# Minibinder variants against a DUF1579 protein

The target was a DUF1579 domain-containing protein from Micromonosporaceae.

Target sequence: MIERLEPLVGRWRSSGRTVDGMQIAGTDAYEWFPGRGFLVHHVDVRMGEDRVRAIELIGDPDPTDGGRLRMRAFDGQGWYGEMRASVDEAGVWTFAGDTMRATLTIDPDGKTMAAKWKRSTDGATWVDWMDMEFAREA

Starting binder: SEEFLRALKELIEKFPEVFEKVKEIGKSSSETEVRAKGREYGPWPFMPDIRRLVRKFPEEFREVVEAARRGDKLEYFKELGEVVEEVERS

In silico complex, binder last:
């Protein structure tokens, strides 16, 4: 499963909008940590007037959870969050946490990606949150 | 103001569990407790909506704005929770 992260590697120009019209723009970059045991994800976007910067490590599959990858994220304010990542036979990624989840699709030519994010207050009812598009810069 | 009360009440009614969690976090006595209370089902994906409302009504959220400028997470959630409680009682 972890090797299926390879198409994400690179630097992406990110853009999107929340359902309430808040604009999102910036960069997302992915690179292998030496040894390829973790993919490192660098987030640097603006969401409306907020600057969101974070680092996320993706890896460490959980054999008790169908081999889903652990996603561990840290921001500049000391926040720590976890999600789980899986990919289906069609190559669609799912990222799932307590209060947020997404699907990520990667165009076959590897030049664009799209994510659809949902959020939840209780983990049971999920509503649309934001749509993101990514264009490869390198 | 009337616009502020309407806007905040509408957001509370839309996401009642989020604001219950905000009030719970607001009763913390340390930043360690803020992080602990926010770790499970925290309000984090809804904070952009809340911050947008705070920016729209800075006088009504004065203490929240001041805590944010100082980076004081404990005070931020304490003051935000107090504003929420006041509006719920009105």
């Amino acid at each position: 499963m972890i090797e299926r992260l390879e198409p994400l590697v690179g630097r992406w120009r990110s853009s999107g909008r929340t359902v309430d019209g808040m604009q999102i723009a910036g960069t997302d970059a992915y690179e292998w940590f030496p040894g390829r045991g973790f993919l490192v994800h660098h987030v640097d976007v603006r969401m409306g007037e907020d600057r969101v910067r974070a680092i996320e490590l993706i890896g460490d599959p959980d054999p008790t959870d169908g081999g889903r990858l652990r996603m561990r994220a840290f921001d500049g304010q000391g926040w720590y969050g976890e999600m789980r990542a899986s990919v289906d036979e069609a190559g669609v990624w799912t990222f799932a946490g307590d209060t947020m989840r997404a699907t990520l699709t990667i165009d076959p030519d590897g030049k664009t990606m799209a994510a659809k994010w949902k959020r939840s207050t209780d983990g049971a009812t999920w509503v649309d949150w934001m749509d993101m598009e990514f264009a490869r810069e390198a | 103001s009337e616009e502020f009360l309407r806007a905040l009440k509408e957001l509370i009614e839309k996401f009642p569990e989020v604001f219950e969690k905000v009030k719970e976090i607001g009763k913390s006595s340390s930043e360690t407790e803020v992080r602990a209370k926010g770790r499970e089902y925290g309000p984090w994906p809804f904070m952009p909506d809340i911050r947008r409302l705070v920016r729209k009504f800075p006088e009504e959220f004065r203490e929240v704005v001041e805590a944010a400028r100082r980076g004081d997470k404990l005070e931020y959630f304490k003051e935000l929770g107090e504003v929420v409680e006041e509006v719920e009682r009105s």

All structures were computer models, and every effect on binding was predicted from them rather than measured.

## The binder's 39–46 segment and its neighbours

The first variant carried G42N, and predicted binding rose. In the binder's loop, glycine had only grazed target T99, whereas N42 formed a backbone hydrogen bond to it. Binder F15 and Y41 also settled against target T121, with Y41 hydrogen-bonding to its backbone. Replacing the flexible glycine may have steadied the loop. This variant became the incumbent.

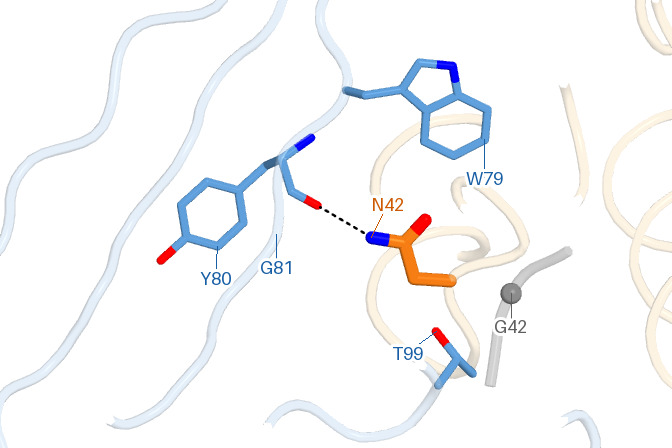
G42N near target W79, Y80 and T99, with the old side chain gray, the new one orange and target residues blue. These views use one predicted model apiece and draw its polar contacts as dashes; a bond that most other predictions lack is treated as absent in the text.

The variant combining F46R and R51N was predicted to bind far less tightly than the incumbent. In binder helix 4, F46 had rested on target R119, S120 and T121, and R51 had formed a salt bridge with target D50. No reliable binding mode emerged, so neither change could be singled out.

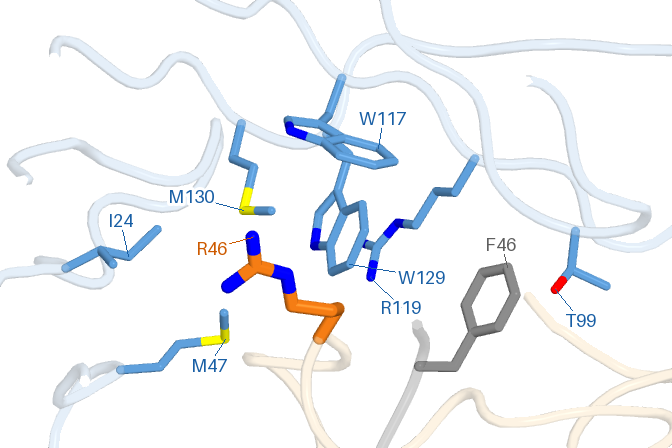
F46R laid onto the earlier design's pose, near target T99, R119 and W129.

With Y41R, modelled binding suffered. The loop tyrosine had packed against target T99 and T121 and hydrogen-bonded to the T121 backbone. Arginine touched target D122 instead, and binder W44 lost contact with target W129. A flexible, charged chain was apparently a poor substitute for the ring, even beside an aspartate.

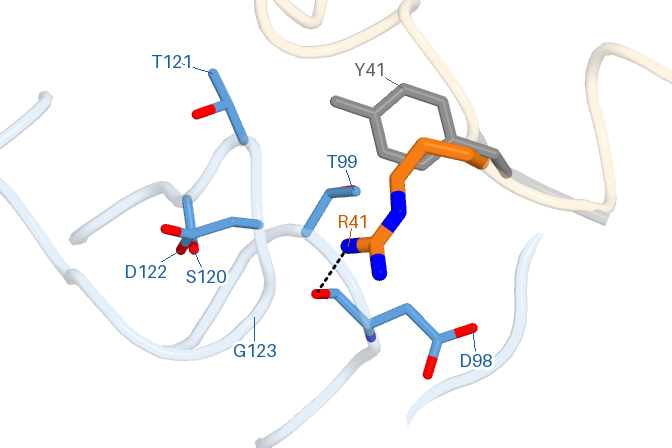
Y41R beside target T99, T121 and D122.

The computed effect of F46T was a large drop in target engagement. The model could no longer place the binder with confidence. This isolated change suggested that a short, branched side chain could not replace the broad phenyl face lying across target R119 to T121.

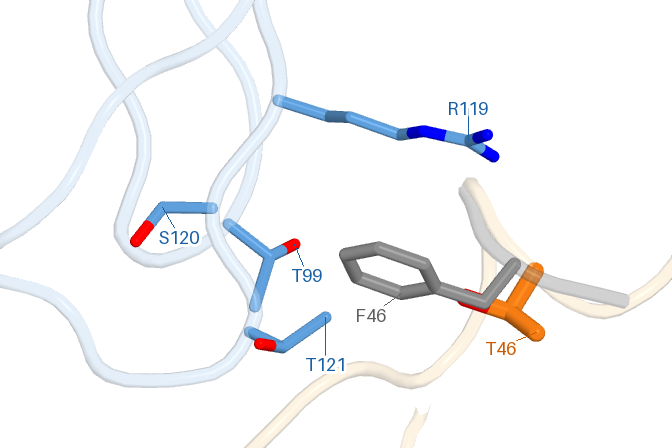
F46T beside target T99, R119, S120 and T121.

Predictions for R39K with P45Q pointed to much poorer binding. R39, in binder helix 3, had leaned on target Y80. P45, in helix 4, had nestled among target T99, M100, R119 and W129, with a backbone hydrogen bond to R119. The variant had no dependable pose. Losing the compact, rigid proline was a plausible cause, but neither change was tested alone.

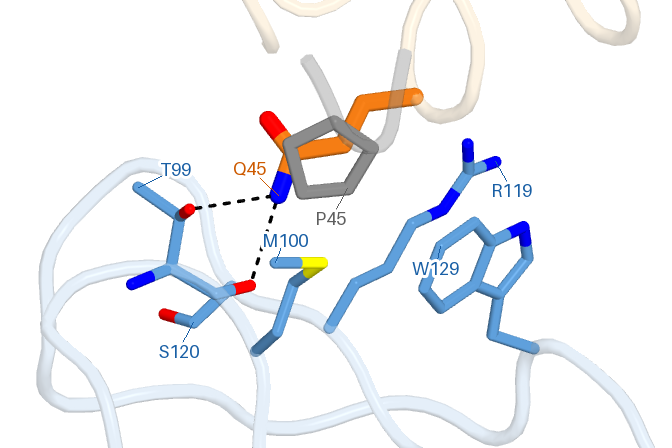
P45Q among target T99, M100, R119 and W129.

Y41H and W44I were tried together, and binding fell sharply in the model. Histidine only brushed target D98 and T99, giving up the tyrosine's hold on T121. In binder helix 4, W44 had packed against target V52, W79, M100 and W129 and hydrogen-bonded to D75. Isoleucine, smaller and lacking the indole NH, kept only W79. A new contact between binder R35 and target G78 did not compensate, and either change could have driven the loss.

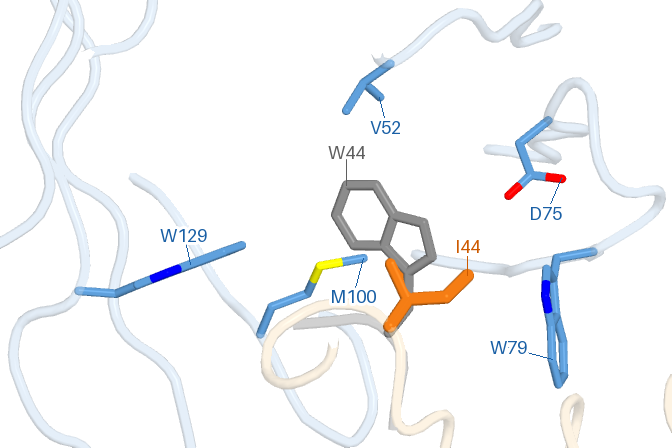
W44I among target V52, D75, W79, M100 and W129.

The variant with R39F and Y41F was expected to bind less tightly than the incumbent. Binder F39 stayed on target Y80 and also reached E82. F41 kept the packing on target T99 and T121 but lost the hydrogen bond, and binder F15 slipped off T121. The missing tyrosine hydroxyl might have mattered, though its effect could not be separated from that of R39F.

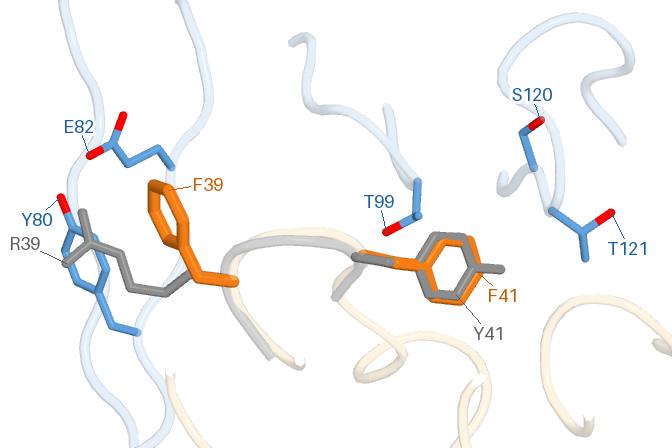
Y41F and R39F near target Y80, E82, T99 and T121.

## Helices 3, 4 and 6 along the target's strands

With P48F, predicted binding improved. The helix 4 proline had touched target M22 and M47. Phenylalanine left M22, kept M47 and extended to target D50, V52 and W129, while binder N42 gained a backbone hydrogen bond to target D98. The larger ring probably filled a mostly hydrophobic patch that proline had only partly covered. The variant became the incumbent.

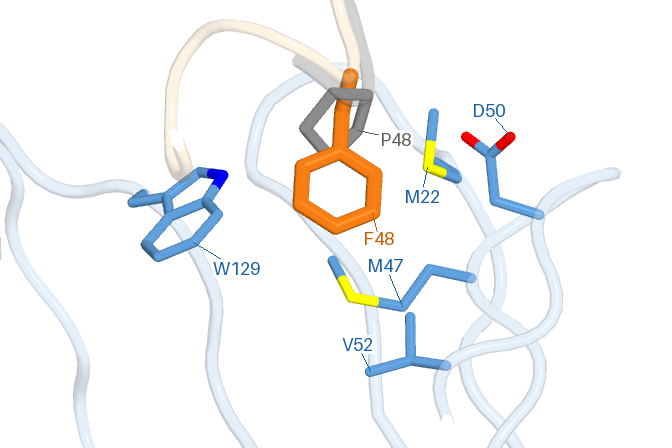
P48F among target M22, M47, D50, V52 and W129.

R52Y reduced the computed engagement of the target. The helix 4 arginine had formed a salt bridge with target D20, while tyrosine found no stable partner. The backbone hydrogen bond from binder N42 to target D98 also disappeared. A bulky, neutral ring may have suited this acidic edge poorly, but the contacts did not establish the cause.

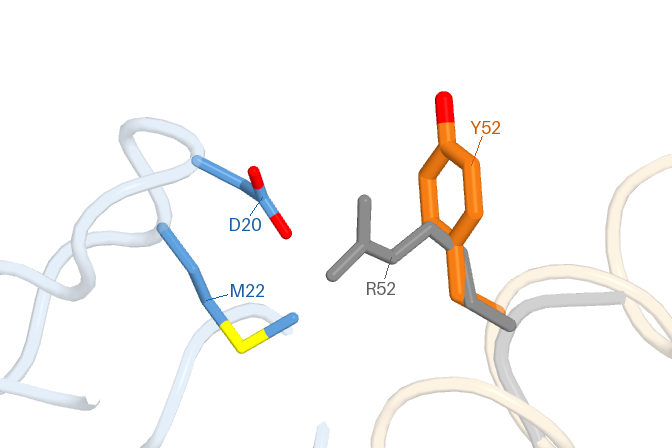
R52Y near target D20 and M22.

Modelling K73A suggested essentially unchanged binding. In binder helix 6, lysine had rested on target Q77 and hydrogen-bonded to its backbone, and alanine made no lasting contact. The lysine's interactions therefore seemed to contribute little. The incumbent stayed.

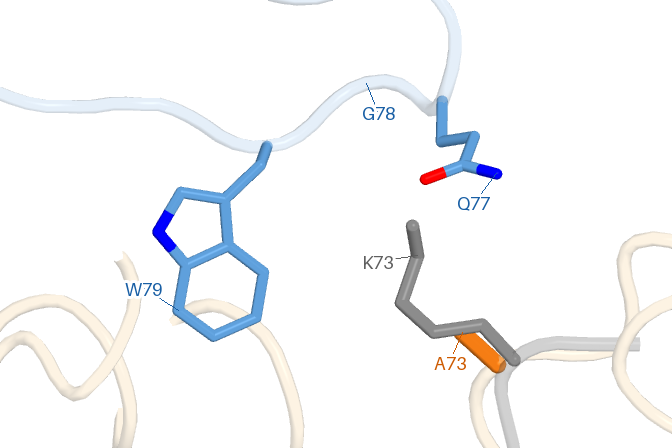
K73A near target Q77, G78 and W79.

F46H was tried next, and predicted binding dropped. Histidine still packed on target R119 and T121 but lost S120, and binder N42 lost its bond to target D98. The loss was milder than with threonine, suggesting that a flat ring helped here and that the larger, less polar phenyl ring fitted best.

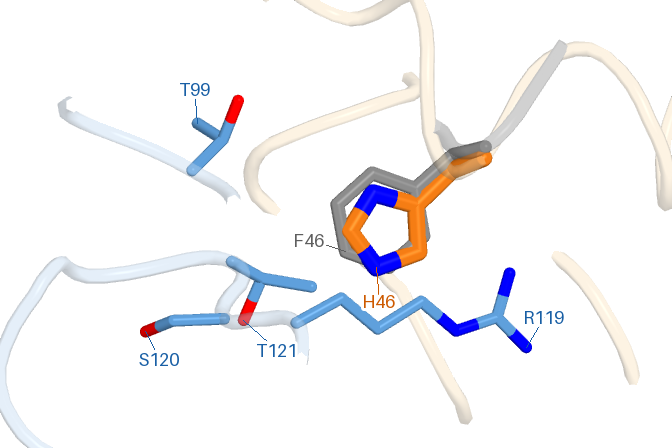
F46H beside target R119, S120 and T121.

The variant pairing R39V with K73R was predicted to bind more tightly than the incumbent. Binder V39 kept the packing on target Y80, which binder R35 now joined. At binder position 73, the packing and backbone hydrogen bond moved from target Q77 to G78. The short valine may have made room for R35, and arginine may have reached the strand more easily, but neither change was isolated. Both were carried into the new incumbent.

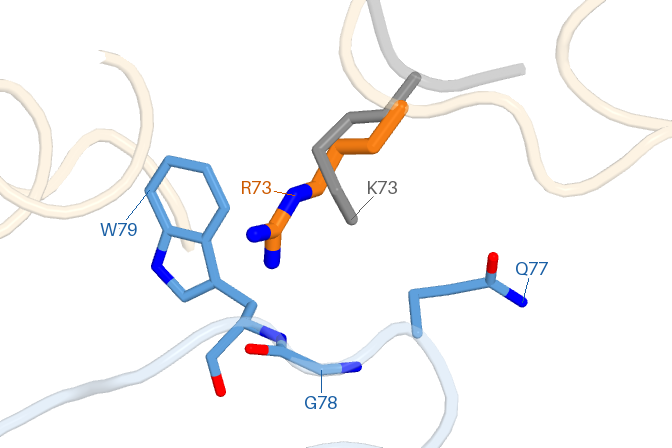
K73R beside target Q77, G78 and W79.

## The rim near the target's D20, D50, D98 and T121

With E40L, modelled binding suffered badly. This position in binder helix 3 only skimmed target D98, whether it held glutamate or leucine. Binder D49 came close to the like-charged target D20, but the contacts did not explain so large a loss.

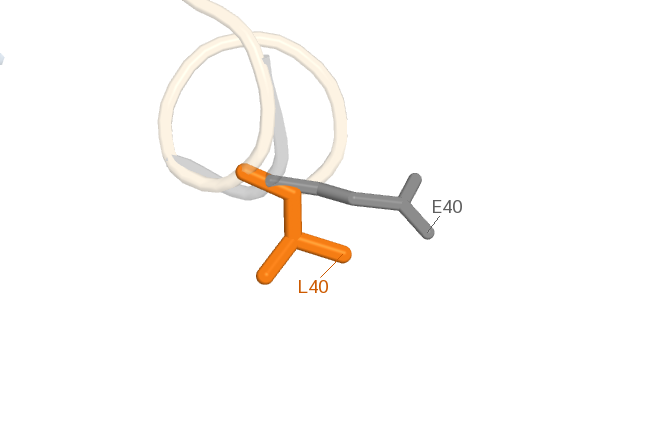
E40L, with no target residue close enough to be drawn.

The computed effect of I25E with R51M was a steep fall in engagement. I25, in binder helix 2, had been in marginal contact with target W79, and R51 had paired with target D50. No trustworthy pose was found. Methionine could not form that salt bridge, and a charge at position 25 might have disturbed the binder's own packing, so the cause remained open.

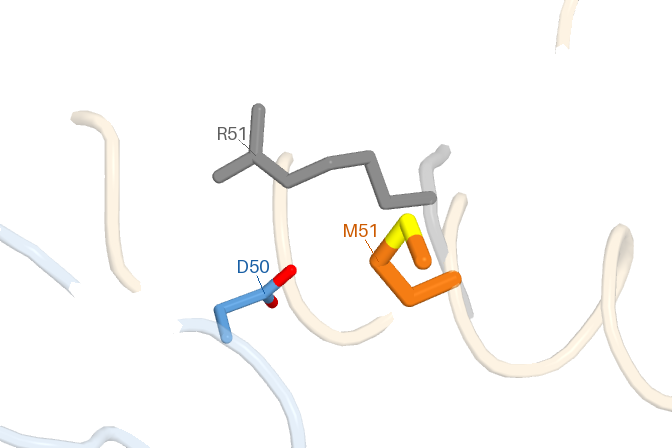
R51M laid onto the earlier design's pose, near target D50.

Predictions for E17L indicated poorer binding. In binder helix 2, glutamate had packed on target T121 and hydrogen-bonded to it, despite lying near the negative D122. Leucine touched D122 instead, and binder V18 moved against T121. The hydrogen bond was apparently worth more than relief from the charge repulsion.

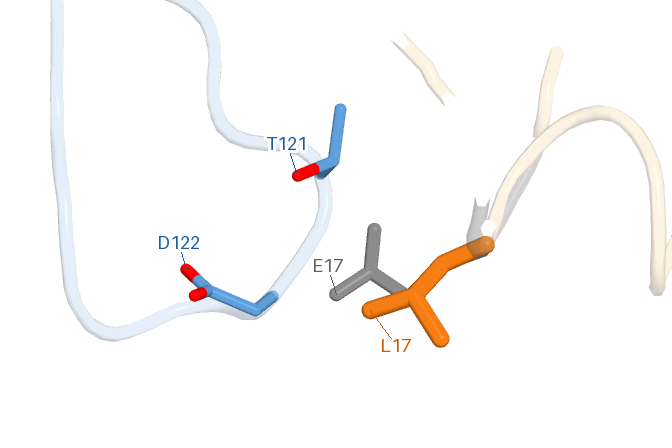
E17L beside target T121 and D122.

N42S was tried, and binding declined in the model. Serine preserved the loop's backbone hydrogen bonds to target D98 and T99 but lost the bond that N42 made to target W79 in the incumbent. This suggested that the longer amide side chain contributed directly, beyond any effect on loop shape.

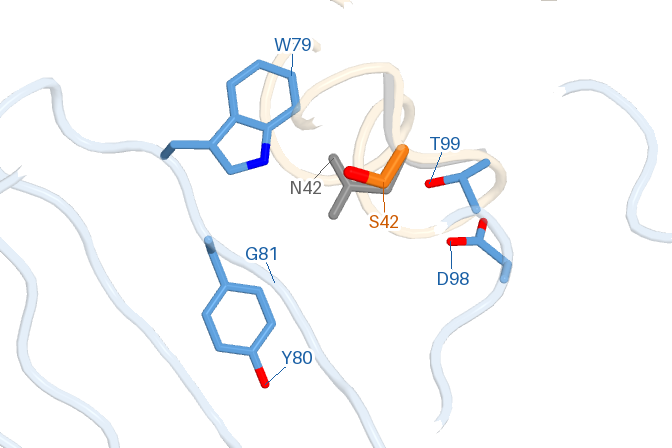
N42S near target W79, D98 and T99.

The R52K variant was predicted to bind about as tightly as the incumbent, which was retained. Lysine lost the arginine's salt bridge to target D20 and its packing on M22, and binder D49 again approached D20. Those arginine contacts thus appeared dispensable, so the tyrosine's penalty more likely reflected its bulk or lack of charge.

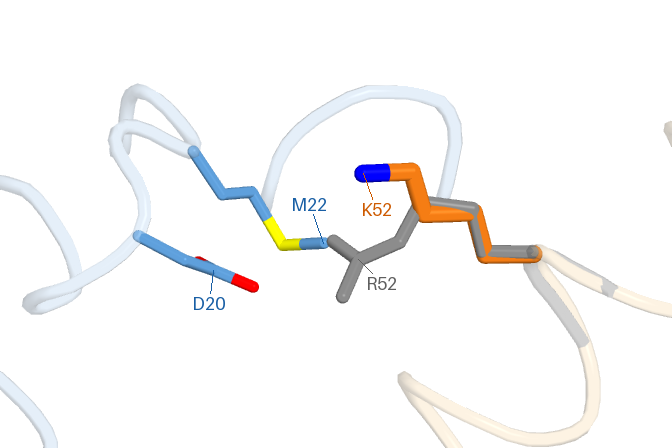
R52K near target D20 and M22.

## The whole interface

The best design carried R39V, G42N, P48F and K73R, and was predicted to bind far better than the start, with a confidently modelled interface.

Final binder: SEEFLRALKELIEKFPEVFEKVKEIGKSSSETEVRAKGVEYNPWPFMFDIRRLVRKFPEEFREVVEAARRGDRLEYFKELGEVVEEVERS

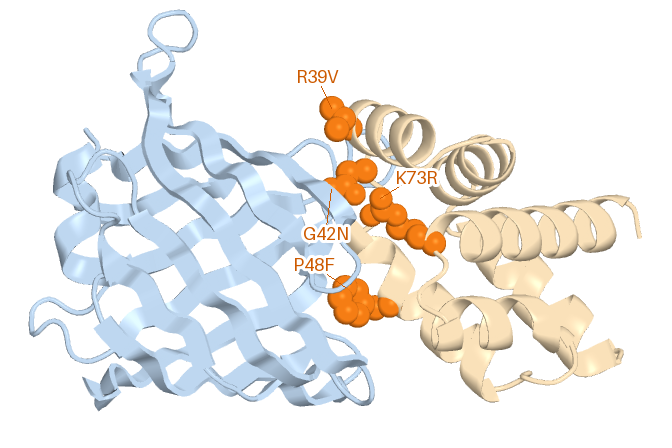
The final complex, with the target pale blue, the binder pale orange and side chains that differ from the start as orange spheres.

The predictions favored a centre of ring-shaped side chains in binder helix 4. F46 covered target R119 to T121, and F48 covered target M47, V52 and W129. Between those patches and target W79 sat binder W44 and P45, which looked important but were changed only alongside other residues.

Next to this centre, the models favored hydrogen-bonding side chains: binder Y41 and E17 at target T121, and N42 reaching target W79 while its backbone held D98 and T99. Binder V39 on target Y80 and R73 on target G78 were favored as a pair.

Along the target's acidic edge, binder R51 and R55 paired with D50, R55 also with E49, and R52 with D20. Position 52 accepted lysine but disfavored tyrosine. Both variants that removed R51 fared very poorly in the models, though each carried a second change.

The predictions argued against smaller or more polar residues at binder position 46, arginine at 41, serine at 42, and leucine at 17 or 40. Visible contacts were an imperfect guide: K73 could lose its hydrogen bond at little predicted cost, while E40, which hardly met the target, was costly to replace with leucine.